A protein surface that mixes oily side chains with charged ones poses a double problem: a binder has to cover the hydrophobic parts without stripping water from charges it cannot pair. The site considered here, a stretch of strands and loops on a DUF7448 domain-containing protein from metagenomes, was such a surface, and the binder was a nanobody (VHH).

Target sequence: MDDIRIEVLKGKIITEILGKVGGSMMIFKTENYKIYRLYHYQDRCEHVYILDIVGNLDDLLDSPILLVEEVISKDKPEDPTIPEPEFPDDSQTWTFYKFSTIKGSVTVRWFGSSNGYYGEQVDFCELFSC

Starting nanobody: QVQLVESGGSLVQPGGSLRLSCAASGRISSNYYYGWFRQAPGKEREFVAAINWSDGSTNYADSAKGRFTLSRDNTKNTVYLQMNSLKPDDTAVYYCAAAGLDDFTDYRDLYDYWGQGTQVTVSS

Predicted structure:
């Protein structure tokens, strides 16, 4: 059994999403009451947070997730709609998640930065699973 | 594993005051948030207040602001909820809860440790 990955959300029906621009986590609650979290396991001086959210999160609710994509880059993507990050540094990681249902698509764009000595990744887990 | 025991629930008159206690035992973490929730008959369990154990920062529901105060006692591993100006609408079972959170401290589904509850009744 492999590590849990965000693609496990594909086919799930999400009934509640918590998360905001500038926040450090995003929570997905499924119809069968499982809870999943996007977050960063903090080490020291890195900054990892939600830079922006494109689309309406309500479009992901109460319909099966049809698409889950993760794109990771060390360079800022060429997209003028991406806001300038608050904590630029020598090392940067851009982690973008795209989710779709029949109601629409949402892109959650994370930014991570450090002096190069700390992790800048976005982590995913299931809360309270047995 | 954390064990939580609430106490201090009582019958009080409107306008009265009451102090609830939540004693924590077991694997206590300084990174935990400790929250108070309440459930009136026929209603969903709702957020009242939460406190960060390490720095004492607090978050209150709108219904509690200005009337209820959270505090902690490190030497007794105890969280207190001081409730003033009590109203009949405050009648509920009050539950203490704990979780390792850094946001969304008012979201009950993120709390994984719960006490058994203590009854508060405000009679008209």

Every structure and binding outcome below is a prediction, with no experimental measurement behind it. Residues are numbered sequentially along each chain, not by an antibody scheme. Each variant was made from, and compared with, the best nanobody so far, called the template.

## Variant 1: F104M/Y107K

Two aromatic residues in the binder's CDR3 loop became methionine and lysine. Their original contacts were unknown, because the starting design could not be placed reliably on the target. As I read the prediction, F104M/Y107K was a loss for binding. The variant had no dependable pose either, so no contact could explain the result, and the template stayed.

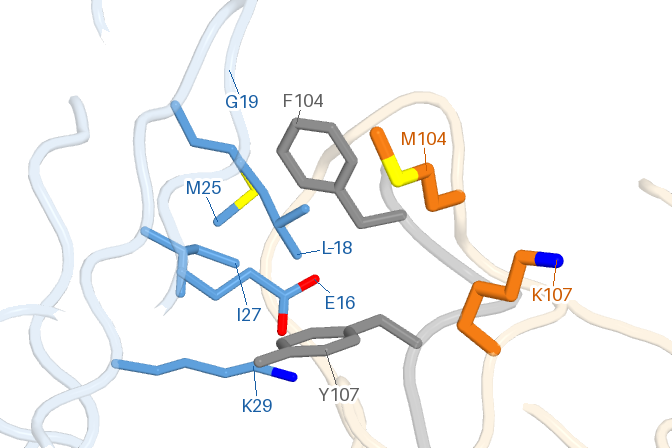
F104M/Y107K near target E16, L18, G19, M25, I27 and K29, with old side chains gray, new ones orange and target residues blue. Here and below, any dashes link polar atoms that lie close in one sampled model; the discussion ignores those that don't recur across predictions.

## Variant 2: F104I/Y107N

The same two rings, with no known partners, gave way to a branched isoleucine and a small, polar asparagine. Honestly, the F104I/Y107N mutant looked like a step backward in predicted binding. Its placement remained uncertain, and the cost could not be assigned to either substitution.

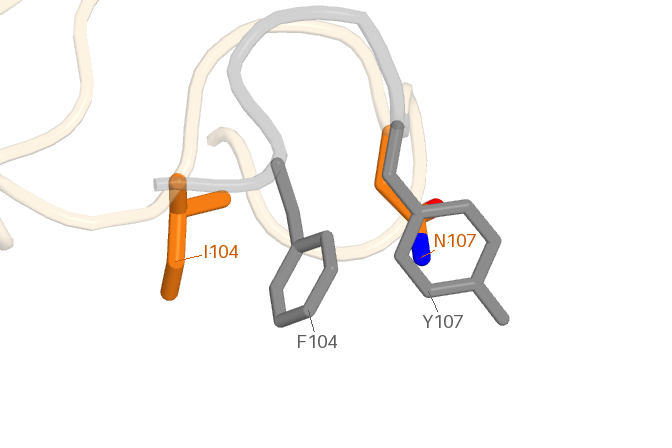
F104I/Y107N, with the old binder laid onto the new pose and no target residue close enough to draw.

## Variant 3: D103W/Y107L

In CDR3, an aspartate became a bulky tryptophan and the tyrosine became leucine; neither old residue had assignable contacts. Modelling suggested that D103W/Y107L hindered recognition of the target. Making the loop greasier in this way yielded no trustworthy pose, and the starting design remained the template.

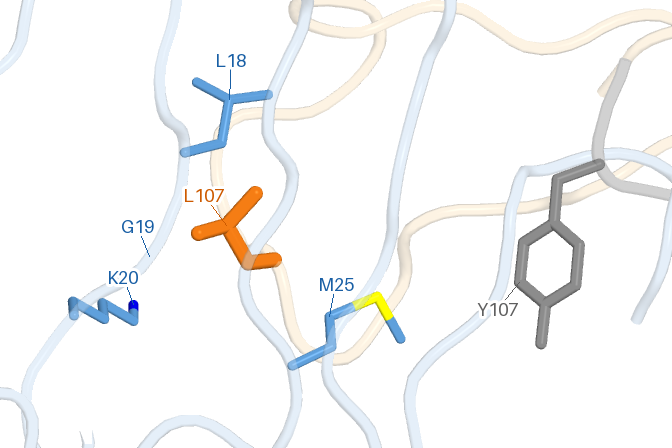
Y107L near target L18, G19, K20 and M25, with the old binder laid onto the new pose.

## Variant 4: D112E

This substitution lengthened an acidic CDR3 side chain by one methylene group. Like the rest of the starting design, D112 had no established contacts. With D112E logged, predicted affinity for the target improved greatly.

The complex now had a well-defined pose, in which E112 lay against target F128. Since the charge was unchanged, extra reach may have let the side chain meet the ring, although one contact hardly accounts for so large an effect. This variant became the template.

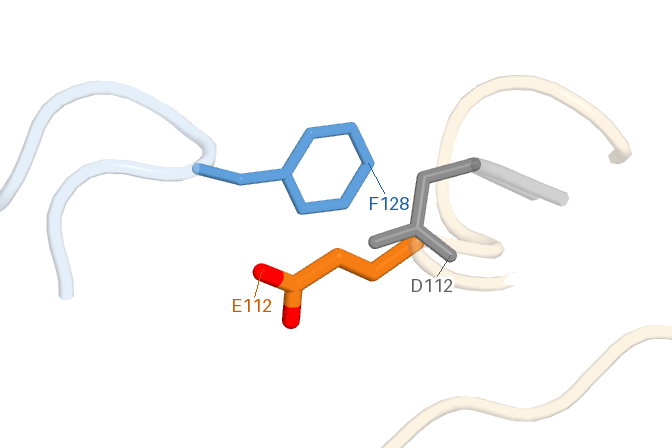
D112E beside target F128.

## Variant 5: D109M

Methionine replaced CDR3 residue D109, which had formed a salt bridge with target K29 and rested against target I35. Should the binder carry D109M, the prediction ran, its affinity would fall steeply. No reliable pose survived. Methionine might suit an isoleucine neighbour, but it cannot pair with a lysine's charge, so the missing salt bridge was the likely cause. D109 was kept.

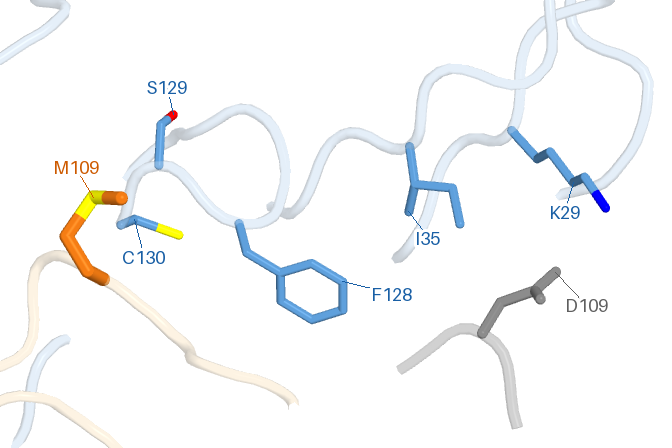
D109M laid onto the earlier design's pose, with target K29, I35 and F128.

## Variant 6: N31R/G100E

N31 in CDR1, which had no consistent contact, became arginine, while G100 in CDR3, which only grazed target R37, became glutamate. The way I saw it, N31R/G100E was a gain for predicted binding.

R31 lay against target Y41, hydrogen-bonded to it, and also bonded to the backbone of target Q42. Arginine suits such a spot, being long and tipped with a flat group rich in hydrogen-bond donors. E100 made a backbone hydrogen bond to target R37, with no salt bridge despite their opposite charges. Either substitution could have supplied the gain, and both entered the template.

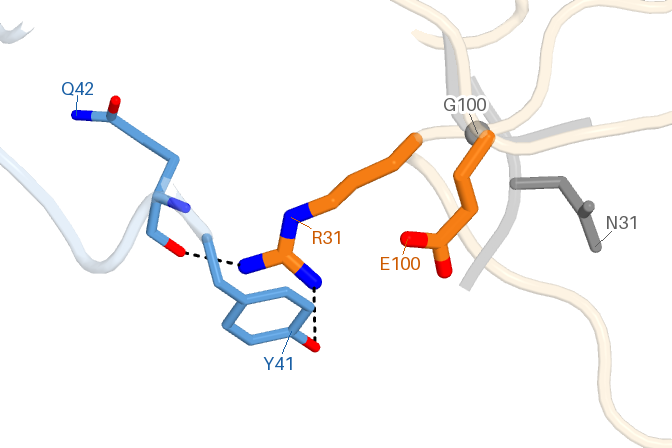
N31R/G100E with target Y41 and Q42.

## Variant 7: E112M

The binder's E112, which leaned on target F128, was exchanged for an uncharged methionine of similar length. Frankly, the E112M mutant looked like a setback for computed affinity. M112 still touched the same ring, so the contacts did not explain the decline. Perhaps the carboxylate offered favorable electrostatics or better solvation in addition to reach. The template kept E112.

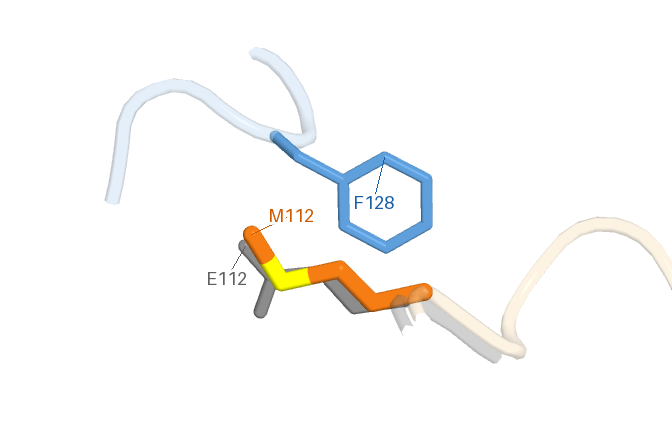
E112M beside target F128.

## Variant 8: E100T/Y111F

Threonine replaced E100, whose backbone had bonded to target R37, and phenylalanine replaced Y111, which had just brushed target F128. Our model suggested that E100T/Y111F severely hindered recognition, and the pair was dropped. The nanobody could no longer be placed with confidence. A branched threonine or the loss of the tyrosine hydroxyl might have disturbed the shape of CDR3, but the two effects were not separated.

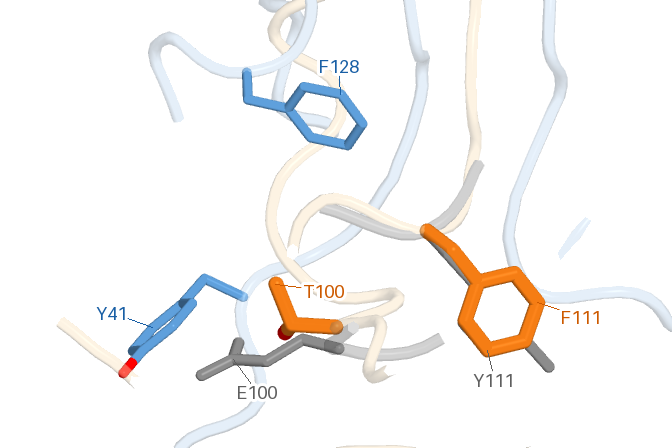
E100T/Y111F laid onto the earlier design's pose, with target Y41 and F128.

## Variant 9: F104V

The binder's F104, whose ring covered target L18, G19 and M25, was shortened to valine. The entry for F104V read: predicted affinity worsened.

V104 reached only target M25. Next door, binder D103 lost its salt bridge with target K20, instead touching target G23 and bonding to the backbone of target S24. Valine was probably too small to span the patch, and the effect appeared to spread to its neighbour. F104 stayed.

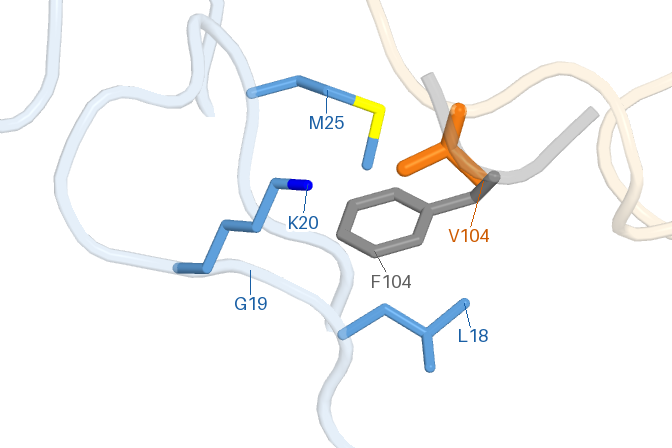
F104V with target L18, G19, K20 and M25.

## Variant 10: F104P/L110R

Proline replaced F104, which sat on target L18, G19 and M25, and arginine replaced L110, which sat on target I27. Were the binder to carry F104P/L110R, its affinity was expected to fall sharply. The variant had no credible pose and was set aside. Proline removed the ring and restricted the backbone, while arginine brought charge to a hydrophobic contact; either might have been enough.

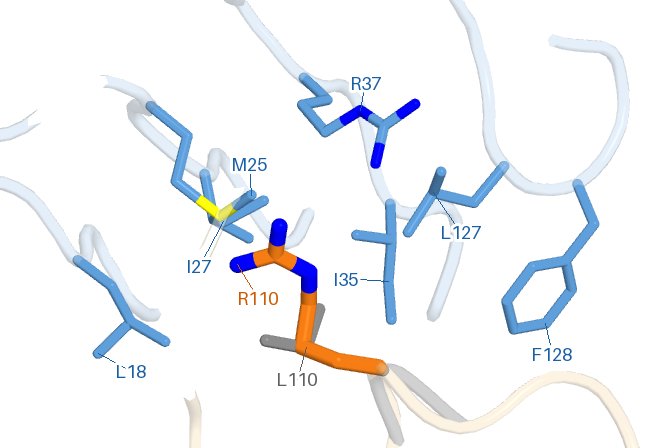
L110R laid onto the earlier design's pose, with target residues including L18, M25, I27, I35 and R37.

## Variant 11: D103E/Y107H

D103, the salt-bridge partner of target K20, was lengthened to glutamate, and Y107, which lay against target E16 and L18, became histidine. Honestly, the D103E/Y107H mutant looked like an improvement in modelled binding.

E103 kept the salt bridge while also nestling against target G23 and M25 and hydrogen-bonding to the backbone of target S24 and M25. H107 retained only target L18, and binder D109 lost touch with target I35. The longer acid plausibly served both the lysine and the loop backbone at once, though histidine may have contributed too. Both substitutions joined the template.

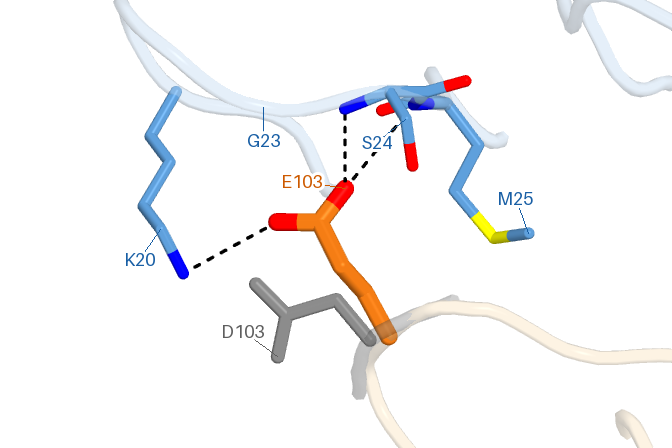
D103E with target K20, G23, S24 and M25.

## Variant 12: Y34F/N52K

Y34 in CDR1 lost its hydroxyl, and N52 in CDR2 became lysine. Neither had been in lasting contact with the target. The model suggested that Y34F/N52K had little effect on recognition. The new side chains found no regular partners either, which probably explained the tolerance, and the template was unchanged.

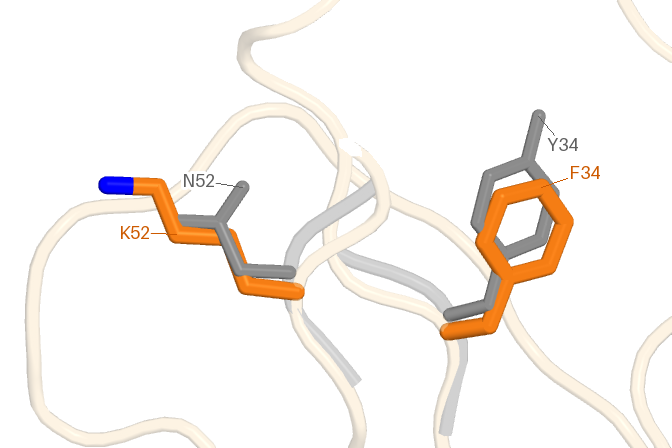
Y34F/N52K, with no target residue near enough to draw.

## Variant 13: L101P/D106G

Within CDR3, proline replaced L101, which skimmed target M25, and glycine replaced D106, which had no persistent partner. With L101P/D106G logged, computed affinity went down, and the template stood.

P101 lightly touched target M25 and R37, and G106 stayed out of contact. Binder E103 gained a hydrogen bond to target S24 and binder F104 reached target I27, but binder R31 lost all its interactions with target Y41 and Q42. Altered backbone flexibility may have shifted the nanobody at the expense of CDR1.

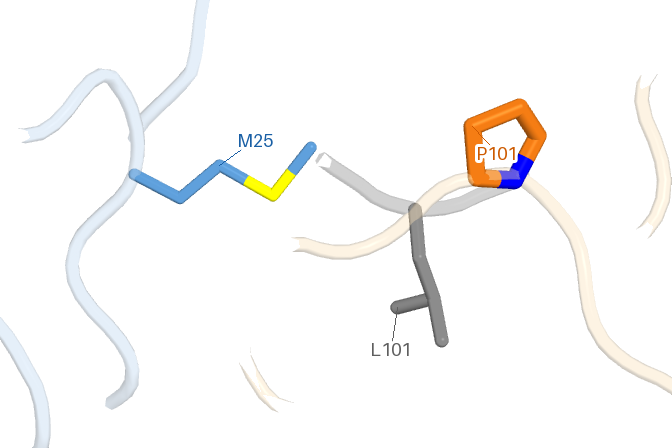
L101P beside target M25.

## Variant 14: E103N

A shorter, neutral asparagine replaced E103, which had paired with target K20 and engaged the target loop from G23 to M25. Should the binder carry E103N, its affinity was predicted to fall. N103 made only glancing contact with target K20 and M25, and the return of binder D109 to target I35 did not compensate. Losing both charge and reach was the likely reason, and E103 was retained.

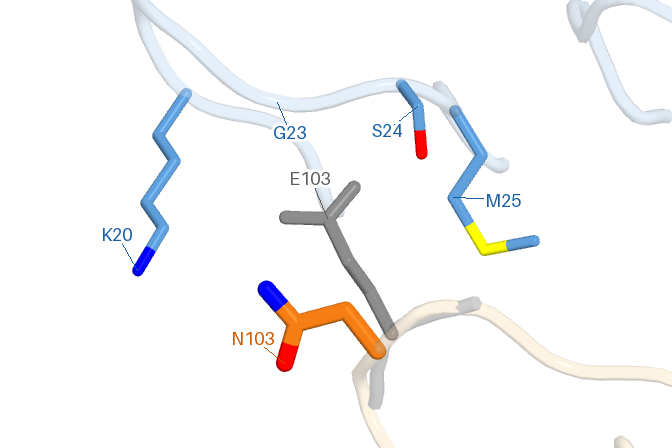
E103N with target K20, G23, S24 and M25.

## Variant 15: Y111L/E112F

Y111, at the fringe of target F128, became leucine, and E112, which rested on that ring, became phenylalanine. To my eye, Y111L/E112F was a heavy loss for predicted binding. No dependable pose emerged, and the template stayed. The result echoed E112M, where a hydrophobic residue also fared worse than glutamate, but Y111L could have shared the blame.

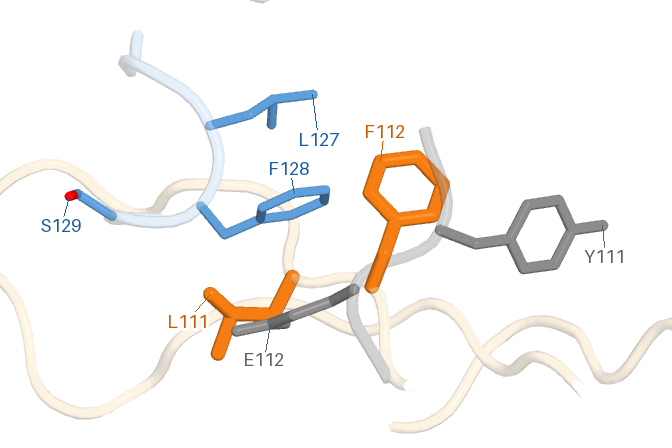
Y111L/E112F laid onto the earlier design's pose, with target L127, F128 and S129.

## Variant 16: A99G/L101P

A99, which had no stable contact, became glycine, and L101, lightly touching target M25, again became proline. In truth, the A99G/L101P mutant looked like a wash for predicted affinity, and it was not carried forward.

G99 found no partner, and P101 still grazed target M25. Binder E100 lost its bond to target R37, binder E103 traded packing against target M25 for a hydrogen bond to target S24, and binder D109 regained target I35. These shifts may have cancelled out. Proline was tolerable here, so the decline in variant 13 probably involved D106G, alone or in combination.

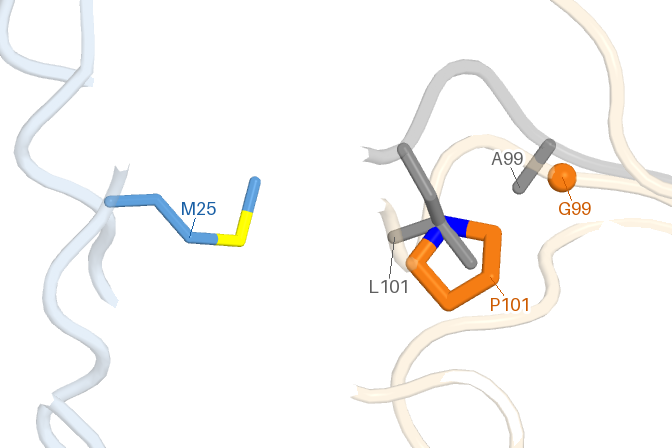
A99G/L101P with target M25.

## Variant 17: D109Y/Y111F

Tyrosine replaced D109, the partner of target K29, and phenylalanine replaced Y111, which scarcely met target F128. Our model suggested that D109Y/Y111F greatly hindered recognition, so the template was kept. The pose became uncertain, as it had with D109M, again pointing to the salt bridge. However, Y111F had now appeared in two large losses without being tested alone, so it could not be assumed harmless.

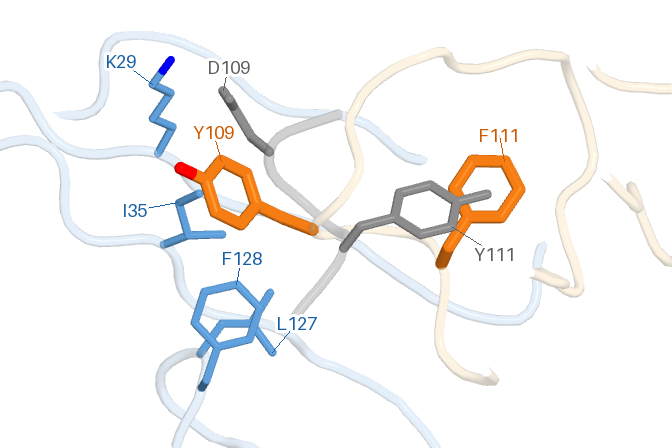
D109Y/Y111F with target K29, I35, L127 and F128.

## Variant 18: Y34F/T105P

Y34 in CDR1 became phenylalanine and T105 in CDR3 became proline; neither had held a regular contact. The entry for Y34F/T105P read: predicted affinity roughly maintained. Neither new residue engaged the target. Binder D102 lost a hydrogen bond to target S24 while binder D109 regained target I35, possibly an even trade. The template did not change.

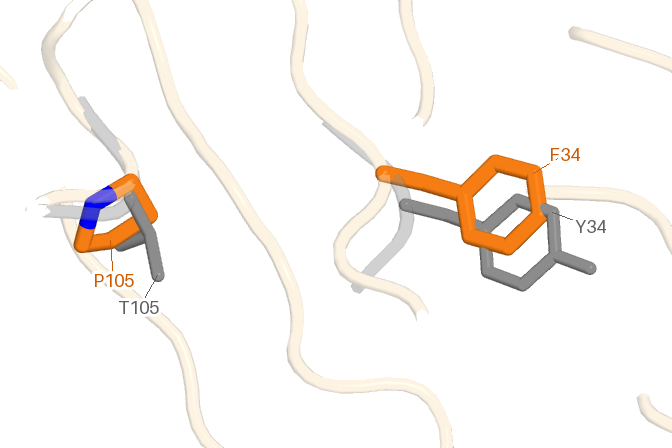
Y34F/T105P, with no target residue close enough to show.

## The final template and what the predictions favored

The best design was variant 11, carrying N31R/G100E/D103E/Y107H/D112E. It had a confidently modelled interface and was predicted to bind far better than the start.

Final nanobody: QVQLVESGGSLVQPGGSLRLSCAASGRISSRYYYGWFRQAPGKEREFVAAINWSDGSTNYADSAKGRFTLSRDNTKNTVYLQMNSLKPDDTAVYYCAAAELDEFTDHRDLYEYWGQGTQVTVSS

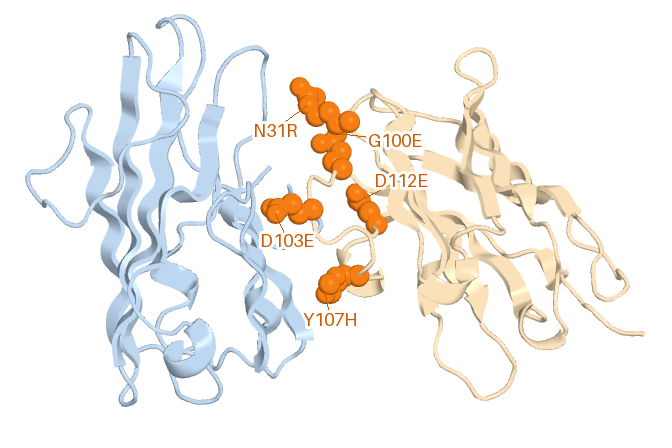
The whole final complex, with the target pale blue, the binder pale orange and side chains that differ from the start as orange spheres.

The predictions favored a CDR3 that met the target's lysines with acids and its oily surface with hydrophobic groups. Glutamate at binder position 103 reached both target K20 and the nearby loop backbone, while aspartate at 109 paired with target K29. At 112, beside target F128, glutamate did better than either aspartate or methionine, suggesting that both length and charge mattered.

A large ring at binder position 104 covered target L18, G19 and M25, supported by H107 on target L18, L110 on target I27, and D102 on target S24 and M25. Binder R31 extended the interface to target Y41 and Q42, and the backbone of binder E100 engaged target R37, although these two were only introduced together.

The changes to avoid, by these predictions, were neutralizing the acids at binder positions 103, 109 or 112 and shrinking F104. Substitutions at 106, 110 and 111, along with E100T, also warranted caution, though that evidence came only from pairs. The changes tried at 34, 52, 99 and 105, which lacked lasting target contacts, were tolerated but brought no predicted gain.